Changing an antibody Fv against a bacterial DUF2188 domain-containing protein

Target sequence: MPWNKNDYPDAMKNLNKEVKEKAIEIANSLVEDGYEEGRAIPIAIDEAEKIGNTKNDEIYQLINQNDQWAIKKEGAERASKTFETKEEALKYGDELLAKKQIQLKVYKKDGALERTKKYSEK

Starting Fv: VH: QVQLQQSGSELVRPGASVKLSCKASGYVTDKGADHWVKQRPGQGLEWIGTIYRTLLMTYYDEKFKNKATLTVDTSSSTAFMQLSSLTSEDSAVYFCTREDRYPETGEVSDYWGQGTLVTVSA VL: QAVVTQESALTTSPGETVTLTCRSSTGAVTTNDYANWVQEKPDHFFTGLIGDTNNRFPGVPARFSGSLIGHKAALTITGAQTEDESVYFCALEKGGLMVFGGGTKLTVL

In silico complex, binder last:
């Protein structure tokens, strides 16, 4: 993790706190996936500003499908990512909530809604 | 060793939608991106958009923002592009490319599909 | 990136060194433009050659190299072979947005 709230790229200095923290997390994820800092930082800033400046009405579902756990955008035909266990799916879902301004609807195995998690949830 | 197999050619009417697929076979990683490219007969390449498998971020050329929708299914290593409201200007061969990143070694791999012909005919 | 420009055509001979260039209308090409080079052979057969300015992809022959020359991205073929007769595209990327050049037709006679 090359950056944190106390040590971040100069290009992020004028971002408000919420957007800056998002940009830091996104940039760290890109660098961890093997992208150079000069590529990761602009992408992270742009993505974080979309989340912070635009009301994000995207809703994601965490559901059991085909004996796997899936995270999928509400209204999409196919899953964005699938997992063997609900715990793995929840971990990915929590990472997604931390980095994007979305809602995550968590469903039980029988299809009943268990809870809805939100970006600003404490 | 990785091969990208794109879906078969499409003959469609104006105003319709089509969803193209791009399935990777072989050993692949979730780290990287998928890019989509358009080539009209006798012409060069146009970048349509990119989906980063990192947090499923999408980027589109301005001309394609209201035309193309990119998604992925990581469980099947398949990328998708939906083209909507088709016109004769959308008749082209469409290519997917897959970028796989291996941060442990710094290696980056690049793969191209064989192309999918879309013909929009009145 | 507004416009990315390549030579429309170049001719070389087997064994010669040839350099293809890729210019941006917005300014000098730097390592922050992450230049990519792609080869197109007949029947829409595309092969990635170079990513991130100078990173040769696995399996690409060593005669292909990428660099920055005179504020442009460059693809150099050292010791051109007849099979290198192809169309070569560059692409530049900034802020997640990518632009292809018009392609260079390389003839090897």
């Amino acid at each position: 993790m090359p950056w944190n709230k106390n040590d971040y790229p100069d290009a992020m200095k004028n971002l408000n706190k919420e957007v800056k923290e998002k940009a830091i997390e996104i940039a760290n994820s890109l660098v961890e996936d093997g992208y150079e800092e000069g590529r990761a930082i602009p992408i992270a800033i742009d993505e974080a500003e979309k989340i912070g400046n635009t009301k994000n009405d995207e809703i994601y579902q965490l559901i059991n499908q085909n004996d796997q756990w899936a995270i999928k955008k509400e209204g999409a035909e196919r899953a964005s990512k699938t997992f063997e266990t609900k715990e793995e799916a929840l971990k990915y879902g929590d990472e997604l909530l931390a980095k994007k301004q979305i809602q995550l609807k968590v469903y039980k195995k029988d299809g009943a809604l268990e809870r809805t998690k939100k970006y600003s949830e404490k | 060793q990785v091969q990208l197999q794109q879906s078969g050619s499409e003959l469609v009417r104006p105003g319709a939608s089509v969803k193209l697929s791009c399935k990777a076979s072989g050993y692949v990683t979730d780290k990287g991106a998928d890019h989509w490219v358009k080539q009209r007969p006798g012409q060069g390449l146009e970048w349509i958009g990119t989906i980063y498998r990192t947090l499923l971020m999408t980027y589109y050329d301005e001309k394609f923002k209201n035309k193309a929708t990119l998604t992925v299914d990581t469980s099947s290593s398949t990328a998708f592009m939906q083209l909507s409201s088709l016109t004769s200007e959308d008749s082209a061969v469409y290519f997917c490319t897959r970028e796989d990143r291996y941060p442990e070694t710094g290696e980056v791999s690049d793969y191209w599909g064989q192309g999918t012909l879309v013909t929009v005919s009145a | 990136q507004a416009v990315v420009t390549q030579e429309s055509a170049l001719t070389t001979s087997p064994g010669e060194t040839v350099t293809l260039t890729c210019r941006s209308s917005t300014g000098a090409v730097t390592t922050n433009d992450y230049a990519n080079w792609v080869q197109e052979k007949p029947d829409h057969f595309f092969t990635g050659l170079i990513g991130d300015t100078n990173n040769r992809f696995p399996g690409v022959p060593a005669r292909f190299s990428g660099s920055l020359i005179g504020h442009k991205a460059a693809l150099t073929i050292t010791g051109a072979q007849t099979e290198d007769e192809s169309v070569y595209f560059c692409a530049l990327e900034k802020g997640g947005l990518m632009v292809f050049g018009g392609g260079t037709k390389l003839t090897v006679l």

Residues marked VH or VL are the binder's, numbered sequentially along each chain; unmarked ones are the target's. The site ran from a helix carrying I26, S29 and D33, through a loop with Y35 and E36, into a helix carrying R39, I43, D46 and E47. It mixed exposed hydrophobic side chains with charged ones, mostly acidic. All structures and changes in binding here were computed, not measured.

1. My guess from the predictions was that VL N32F left binding about unchanged. In CDR-L1, the asparagine had only grazed G38, and the phenylalanine rested against it. Glycine offers a ring little to bury, which may explain the indifference. The starting Fv remained the working design.

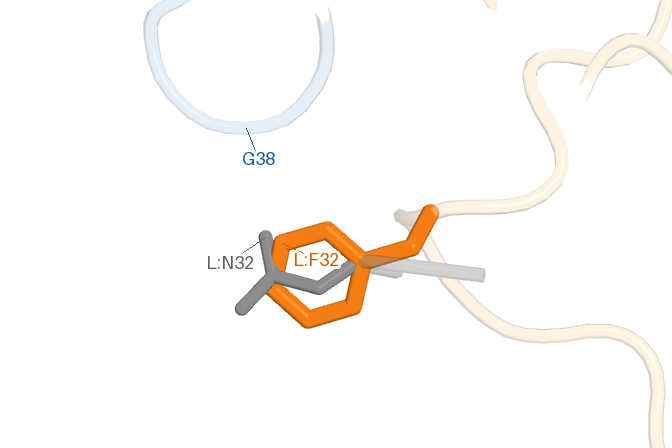
VL N32F beside G38, with the old side chain gray, the new one orange and the target blue. Dashes in these pictures mark polar contacts in a single prediction; some don't hold up in repeat predictions, and the text doesn't count them.

2. Swapping in VH G32P/T58V/E99I gave a far weaker predicted binder, with no reliable placement on the target. VH G32's backbone and VH E99 had both hydrogen-bonded to Y35, while VH T58 had brushed K50. Proline lacks a backbone NH and isoleucine has no polar side chain, so Y35 plausibly lost its partners, though no change was isolated.

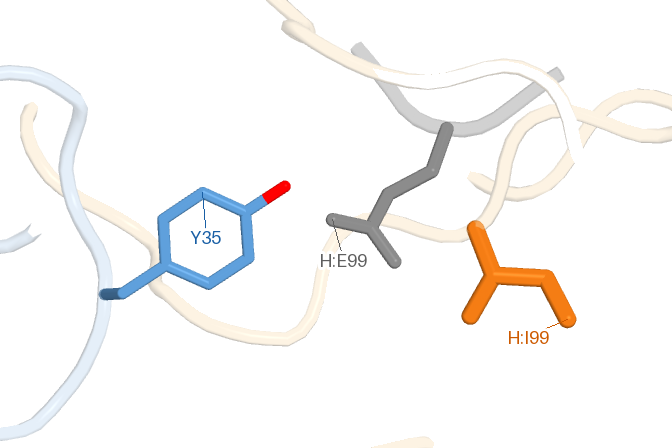
VH E99I near Y35, with the mutant laid onto the earlier pose.

3. For the VH L56G/VL N32S mutant, predicted binding was better. Neither VH L56 nor its replacement held a steady contact, and VL S32 gave up the slight touch on G38. The binder shifted: VH E99 settled against Y35, and VH T54 stopped packing on S29, L30 and D33. Glycine may have let CDR-H2 relax, but the contacts did not single out either change. This became the working design.

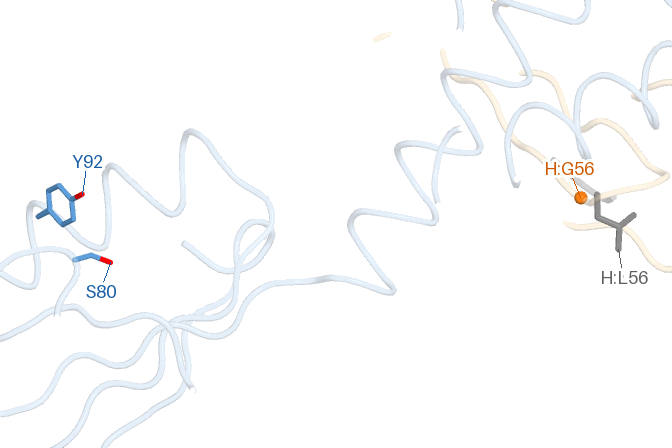
VH L56G, shown with target residues S80 and Y92.

4. When it came to VH Y52E/VL G95T, predicted binding got far worse, and no dependable complex emerged. VH Y52 in CDR-H2 had lain against L30 and Y35, whereas VL G95 in CDR-L3 had scarcely reached D46. I suspected the exchange of a ring for a charge on that hydrophobic patch, although the threonine could have contributed.

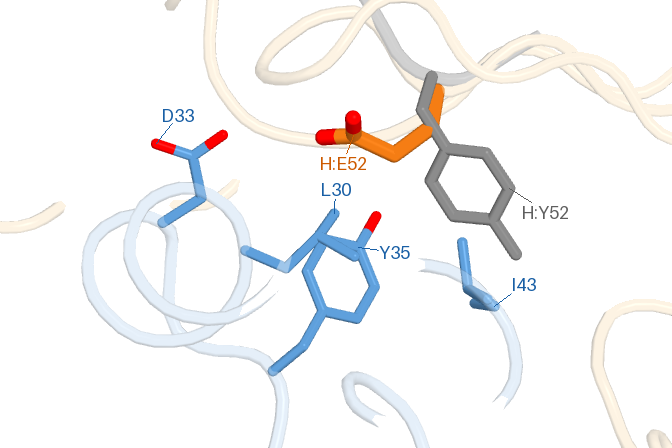
VH Y52E laid onto the earlier pose, near L30, D33, Y35 and I43.

5. My reading was that VL G95F made little difference to predicted binding. The light touch on D46 gave way to a ring lying against P42. Aromatics often pair well with proline, but this contact brought no clear benefit and was not kept.

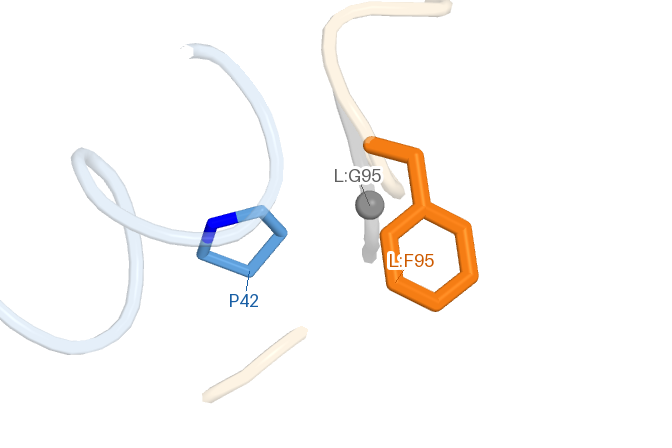
VL G95F beside P42.

6. With VH G32A/L55F swapped in, the Fv ended up a far weaker predicted binder, without a trustworthy pose. VH G32 had been just touching Y35, and VH L55 had sat against I26 and S29. Both replacements added bulk, so either could have crowded the interface.

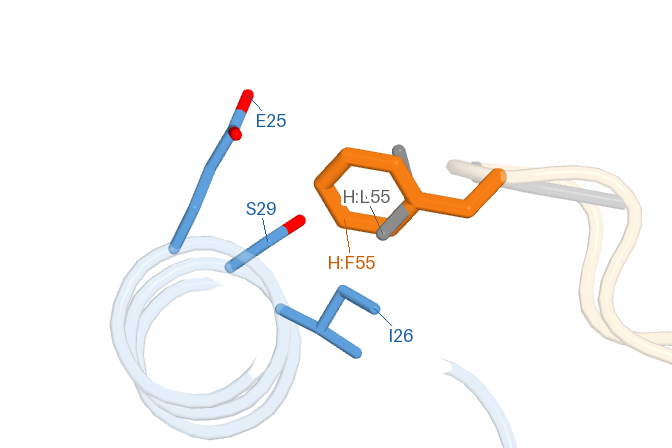
VH L55F laid onto the earlier pose, near E25, I26 and S29.

7. For VL G96D, the modelled interface bound far worse. This CDR-L3 glycine had skimmed I43; the aspartate formed a salt bridge with K99, but in a different pose. A carboxylate probably fitted poorly beside hydrophobic I43, and the new ion pair did not compensate.

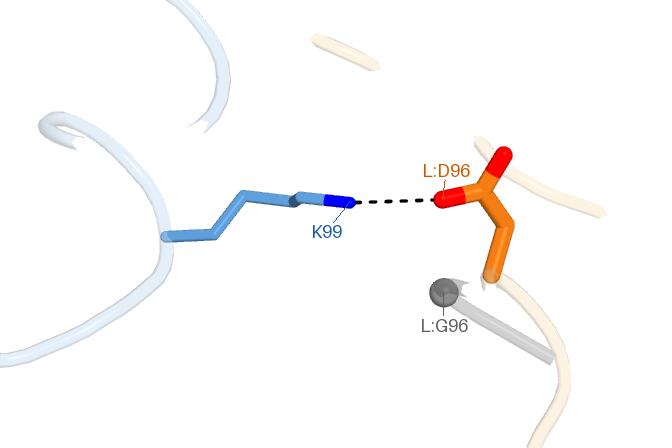
VL G96D and K99, with the old binder laid onto the new pose.

8. As for VH Y52P/VL G95L, predicted binding fell sharply, and the Fv could not be placed with certainty. Proline removed the ring that had covered L30 and Y35 and may also have distorted CDR-H2. Since VL position 95, near D46, had tolerated phenylalanine, the leucine seemed the less likely culprit.

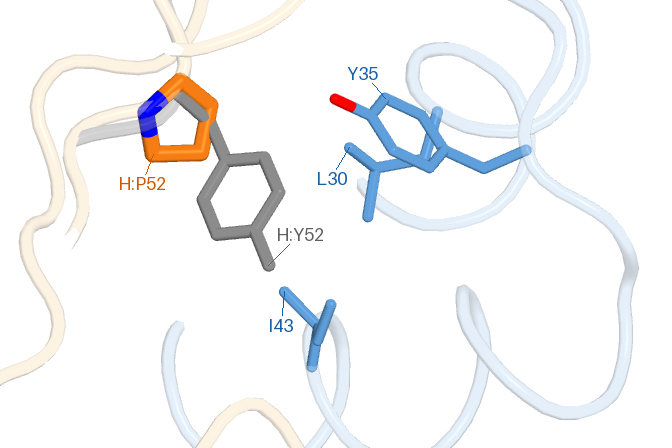
VH Y52P laid onto the earlier pose, near L30, Y35 and I43.

9. My take was that VH Y52V weakened predicted binding. Valine hardly reached L30 and Y35. VH L55 moved from I26 to L30 and VH T54 met D33, while VH Y59 lost its hydrogen bond to the I43 backbone and VH E99 its packing on Y35. This single change suggested that the position needed a ring's size as well as hydrophobicity.

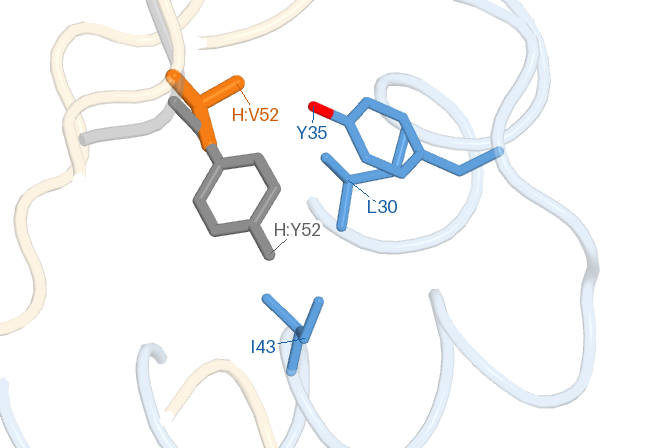
VH Y52V with L30, Y35 and I43.

10. Swapping in VH M57I produced a stronger predicted binder. Methionine had stretched across I26, L30 and E47; isoleucine kept E47 and took up I43. VH Y59 traded its hydrogen bond to the I43 backbone for one to D46, while VH E99's packing on Y35 and VL Y34's bond to the R39 backbone lapsed. The stiffer, branched side chain probably fitted more snugly against I43. This became the working design.

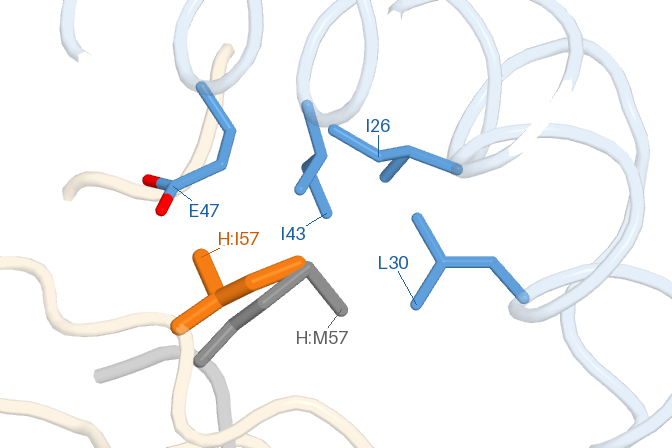
VH M57I among I26, L30, I43 and E47.

11. For the VH V28T/D110Y/VL T31E mutant, predicted binding was much the same. None of these positions touched the target steadily, before or after. VH E99 regained its packing on Y35, and VH R101 and VL Y34 bonded to the backbones of G34 and R39 respectively, but VL Y34 stopped packing on E36. The changes were not kept.

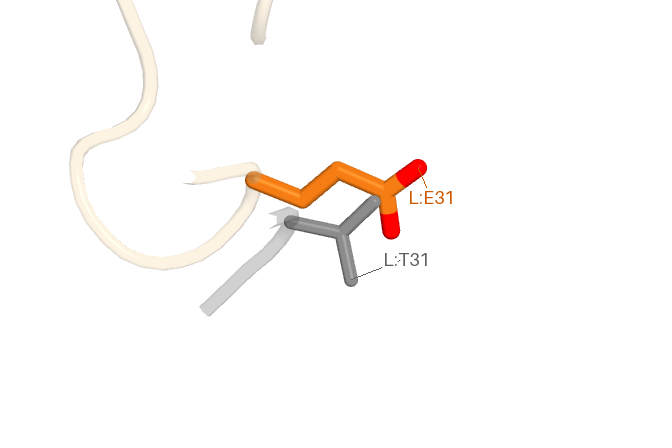
VL T31E, with no target residue close enough to draw.

12. When it came to VH Y52F/T54S/D110Y, predicted binding stayed roughly where it was. Phenylalanine covered Y35 and I43 as tyrosine had, serine preserved the hydrogen bond to D33, and VH position 110 remained out of contact. The ring at VH 52 and the hydroxyl at VH 54 were apparently the useful parts. The working design stood.

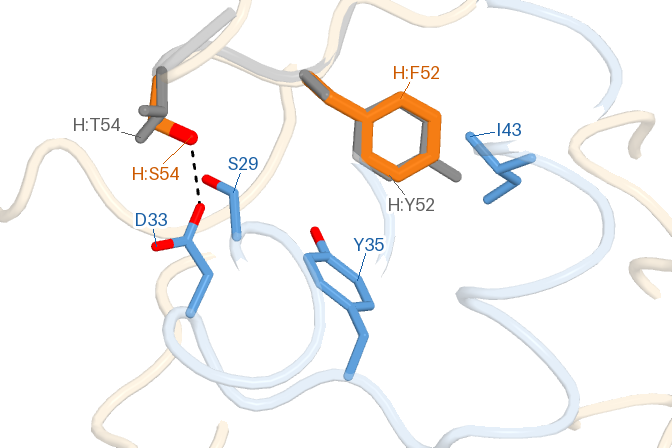
VH Y52F/T54S with S29, D33, Y35 and I43, the old binder laid onto the new pose.

13. My reading was that VH G32S/L55H greatly weakened predicted binding. Serine, like glycine, only grazed Y35. Histidine kept leucine's contact with I26, reached E25 and hydrogen-bonded to S29, but the pose shifted and VH E99 lost its hydrogen bond to Y35. That loss may have outweighed the gains; as in mutant 6, I could not separate the two positions.

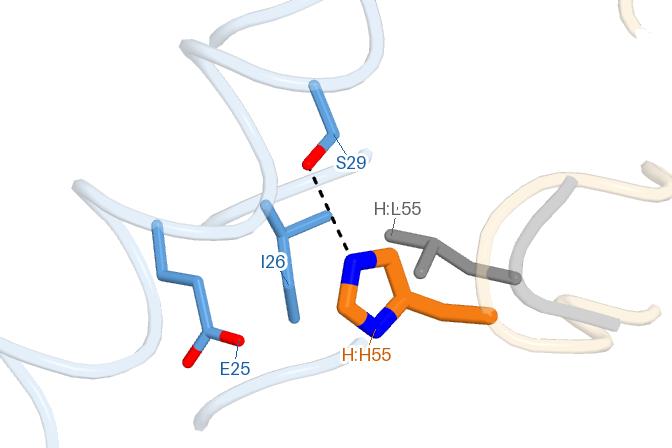
VH L55H with E25, I26 and S29.

14. With VH D34S/VL T31E/D33N swapped in, the Fv was predicted to bind more strongly. None of these CDR-H1 and CDR-L1 positions contacted the target steadily in either form, but the VH A33 backbone gained a hydrogen bond to Y35. Removing the aspartates may have eased repulsion from the acidic site or adjusted the loops. VL T31E had appeared in mutant 11 without benefit, though that did not settle the credit. All three were carried forward.

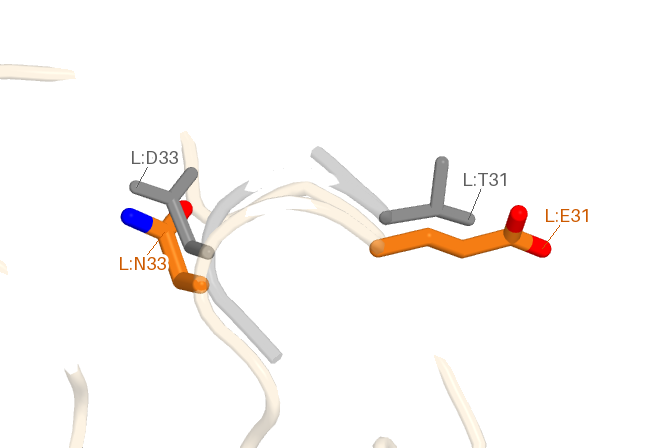
VL T31E/D33N, with no target residue near enough to draw.

15. For the VH I57M reversion, the modelled interface bound far worse. Methionine left I43 and returned to I26 and L30, keeping E47. VH Y59 regained its bond to the I43 backbone but stopped packing on D46. This supported the inference from mutant 10 that isoleucine seated against I43 was the better fit.

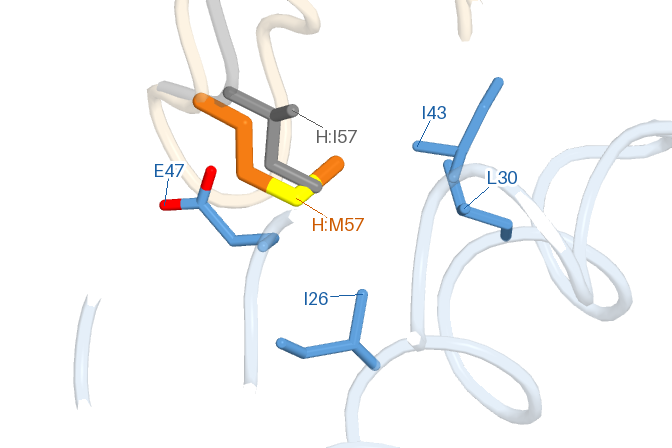
VH I57M among I26, L30, I43 and E47.

16. As for VH I57T/VL Y34G, predicted binding got worse. Threonine touched I26 and E47 but not I43. Glycine removed a tyrosine that had hydrogen-bonded to E36 and lain against E36 and R39. The VL D52 salt bridge to R39 and the VH Y59 bond to D46 also went, although VH Y52 picked up L30 and a bond to R39. Either change could have explained the decline.

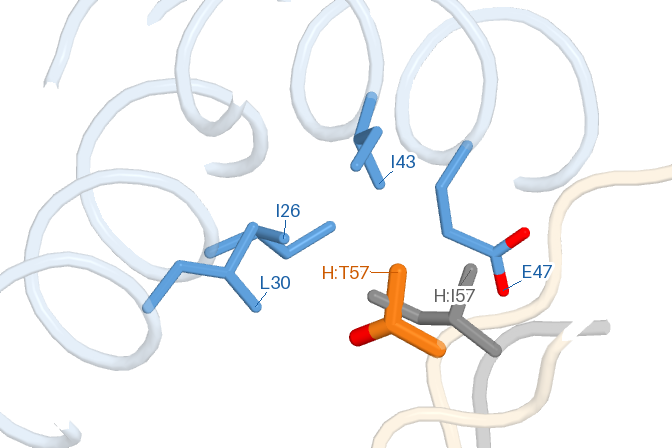
VH I57T with I26, L30, I43 and E47.

The best design was mutant 14, carrying VH D34S/L56G/M57I and VL T31E/N32S/D33N. It was predicted to bind far better than the start, with a confidently modelled interface.

Final Fv: VH: QVQLQQSGSELVRPGASVKLSCKASGYVTDKGASHWVKQRPGQGLEWIGTIYRTLGITYYDEKFKNKATLTVDTSSSTAFMQLSSLTSEDSAVYFCTREDRYPETGEVSDYWGQGTLVTVSA VL: QAVVTQESALTTSPGETVTLTCRSSTGAVTESNYANWVQEKPDHFFTGLIGDTNNRFPGVPARFSGSLIGHKAALTITGAQTEDESVYFCALEKGGLMVFGGGTKLTVL

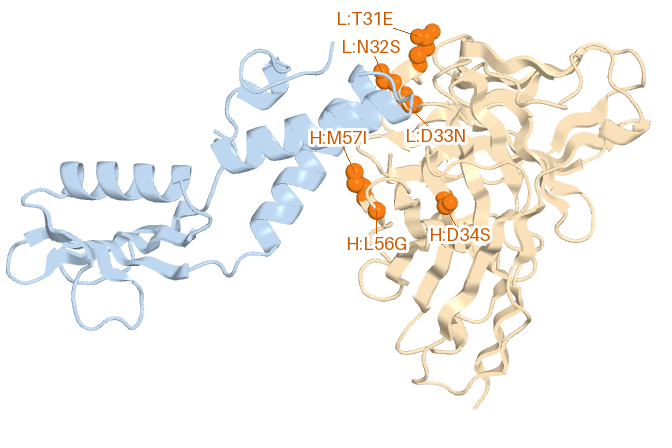
The final complex, with the target pale blue, the binder pale orange and side chains that differ from the start as orange spheres.

Overall, the predictions favored a hydrophobic core in CDR-H2: an aromatic ring at VH 52 over Y35 and I43, and isoleucine at VH 57 against I43 and E47. Around it, the best design had leucine at VH 55 on I26, a small hydroxyl side chain at VH 54 for D33, and VH Y59 bonded to D46. Y35 was hydrogen-bonded to VH E99 and the VH A33 backbone. VL Y34 lay against E36 and R39, and the acidic VL D52 and VL E93 paired with R39, though none of these three was tested alone.

The predictions argued against valine at VH 52, methionine at VH 57 and aspartate at VL 96. From combined changes only, they also favored keeping VH G32 and VH L55, with glycine at VH 56 and fewer aspartates in CDR-H1 and CDR-L1. Extra rings at the rim, on G38 or P42, added contact without improving predicted binding.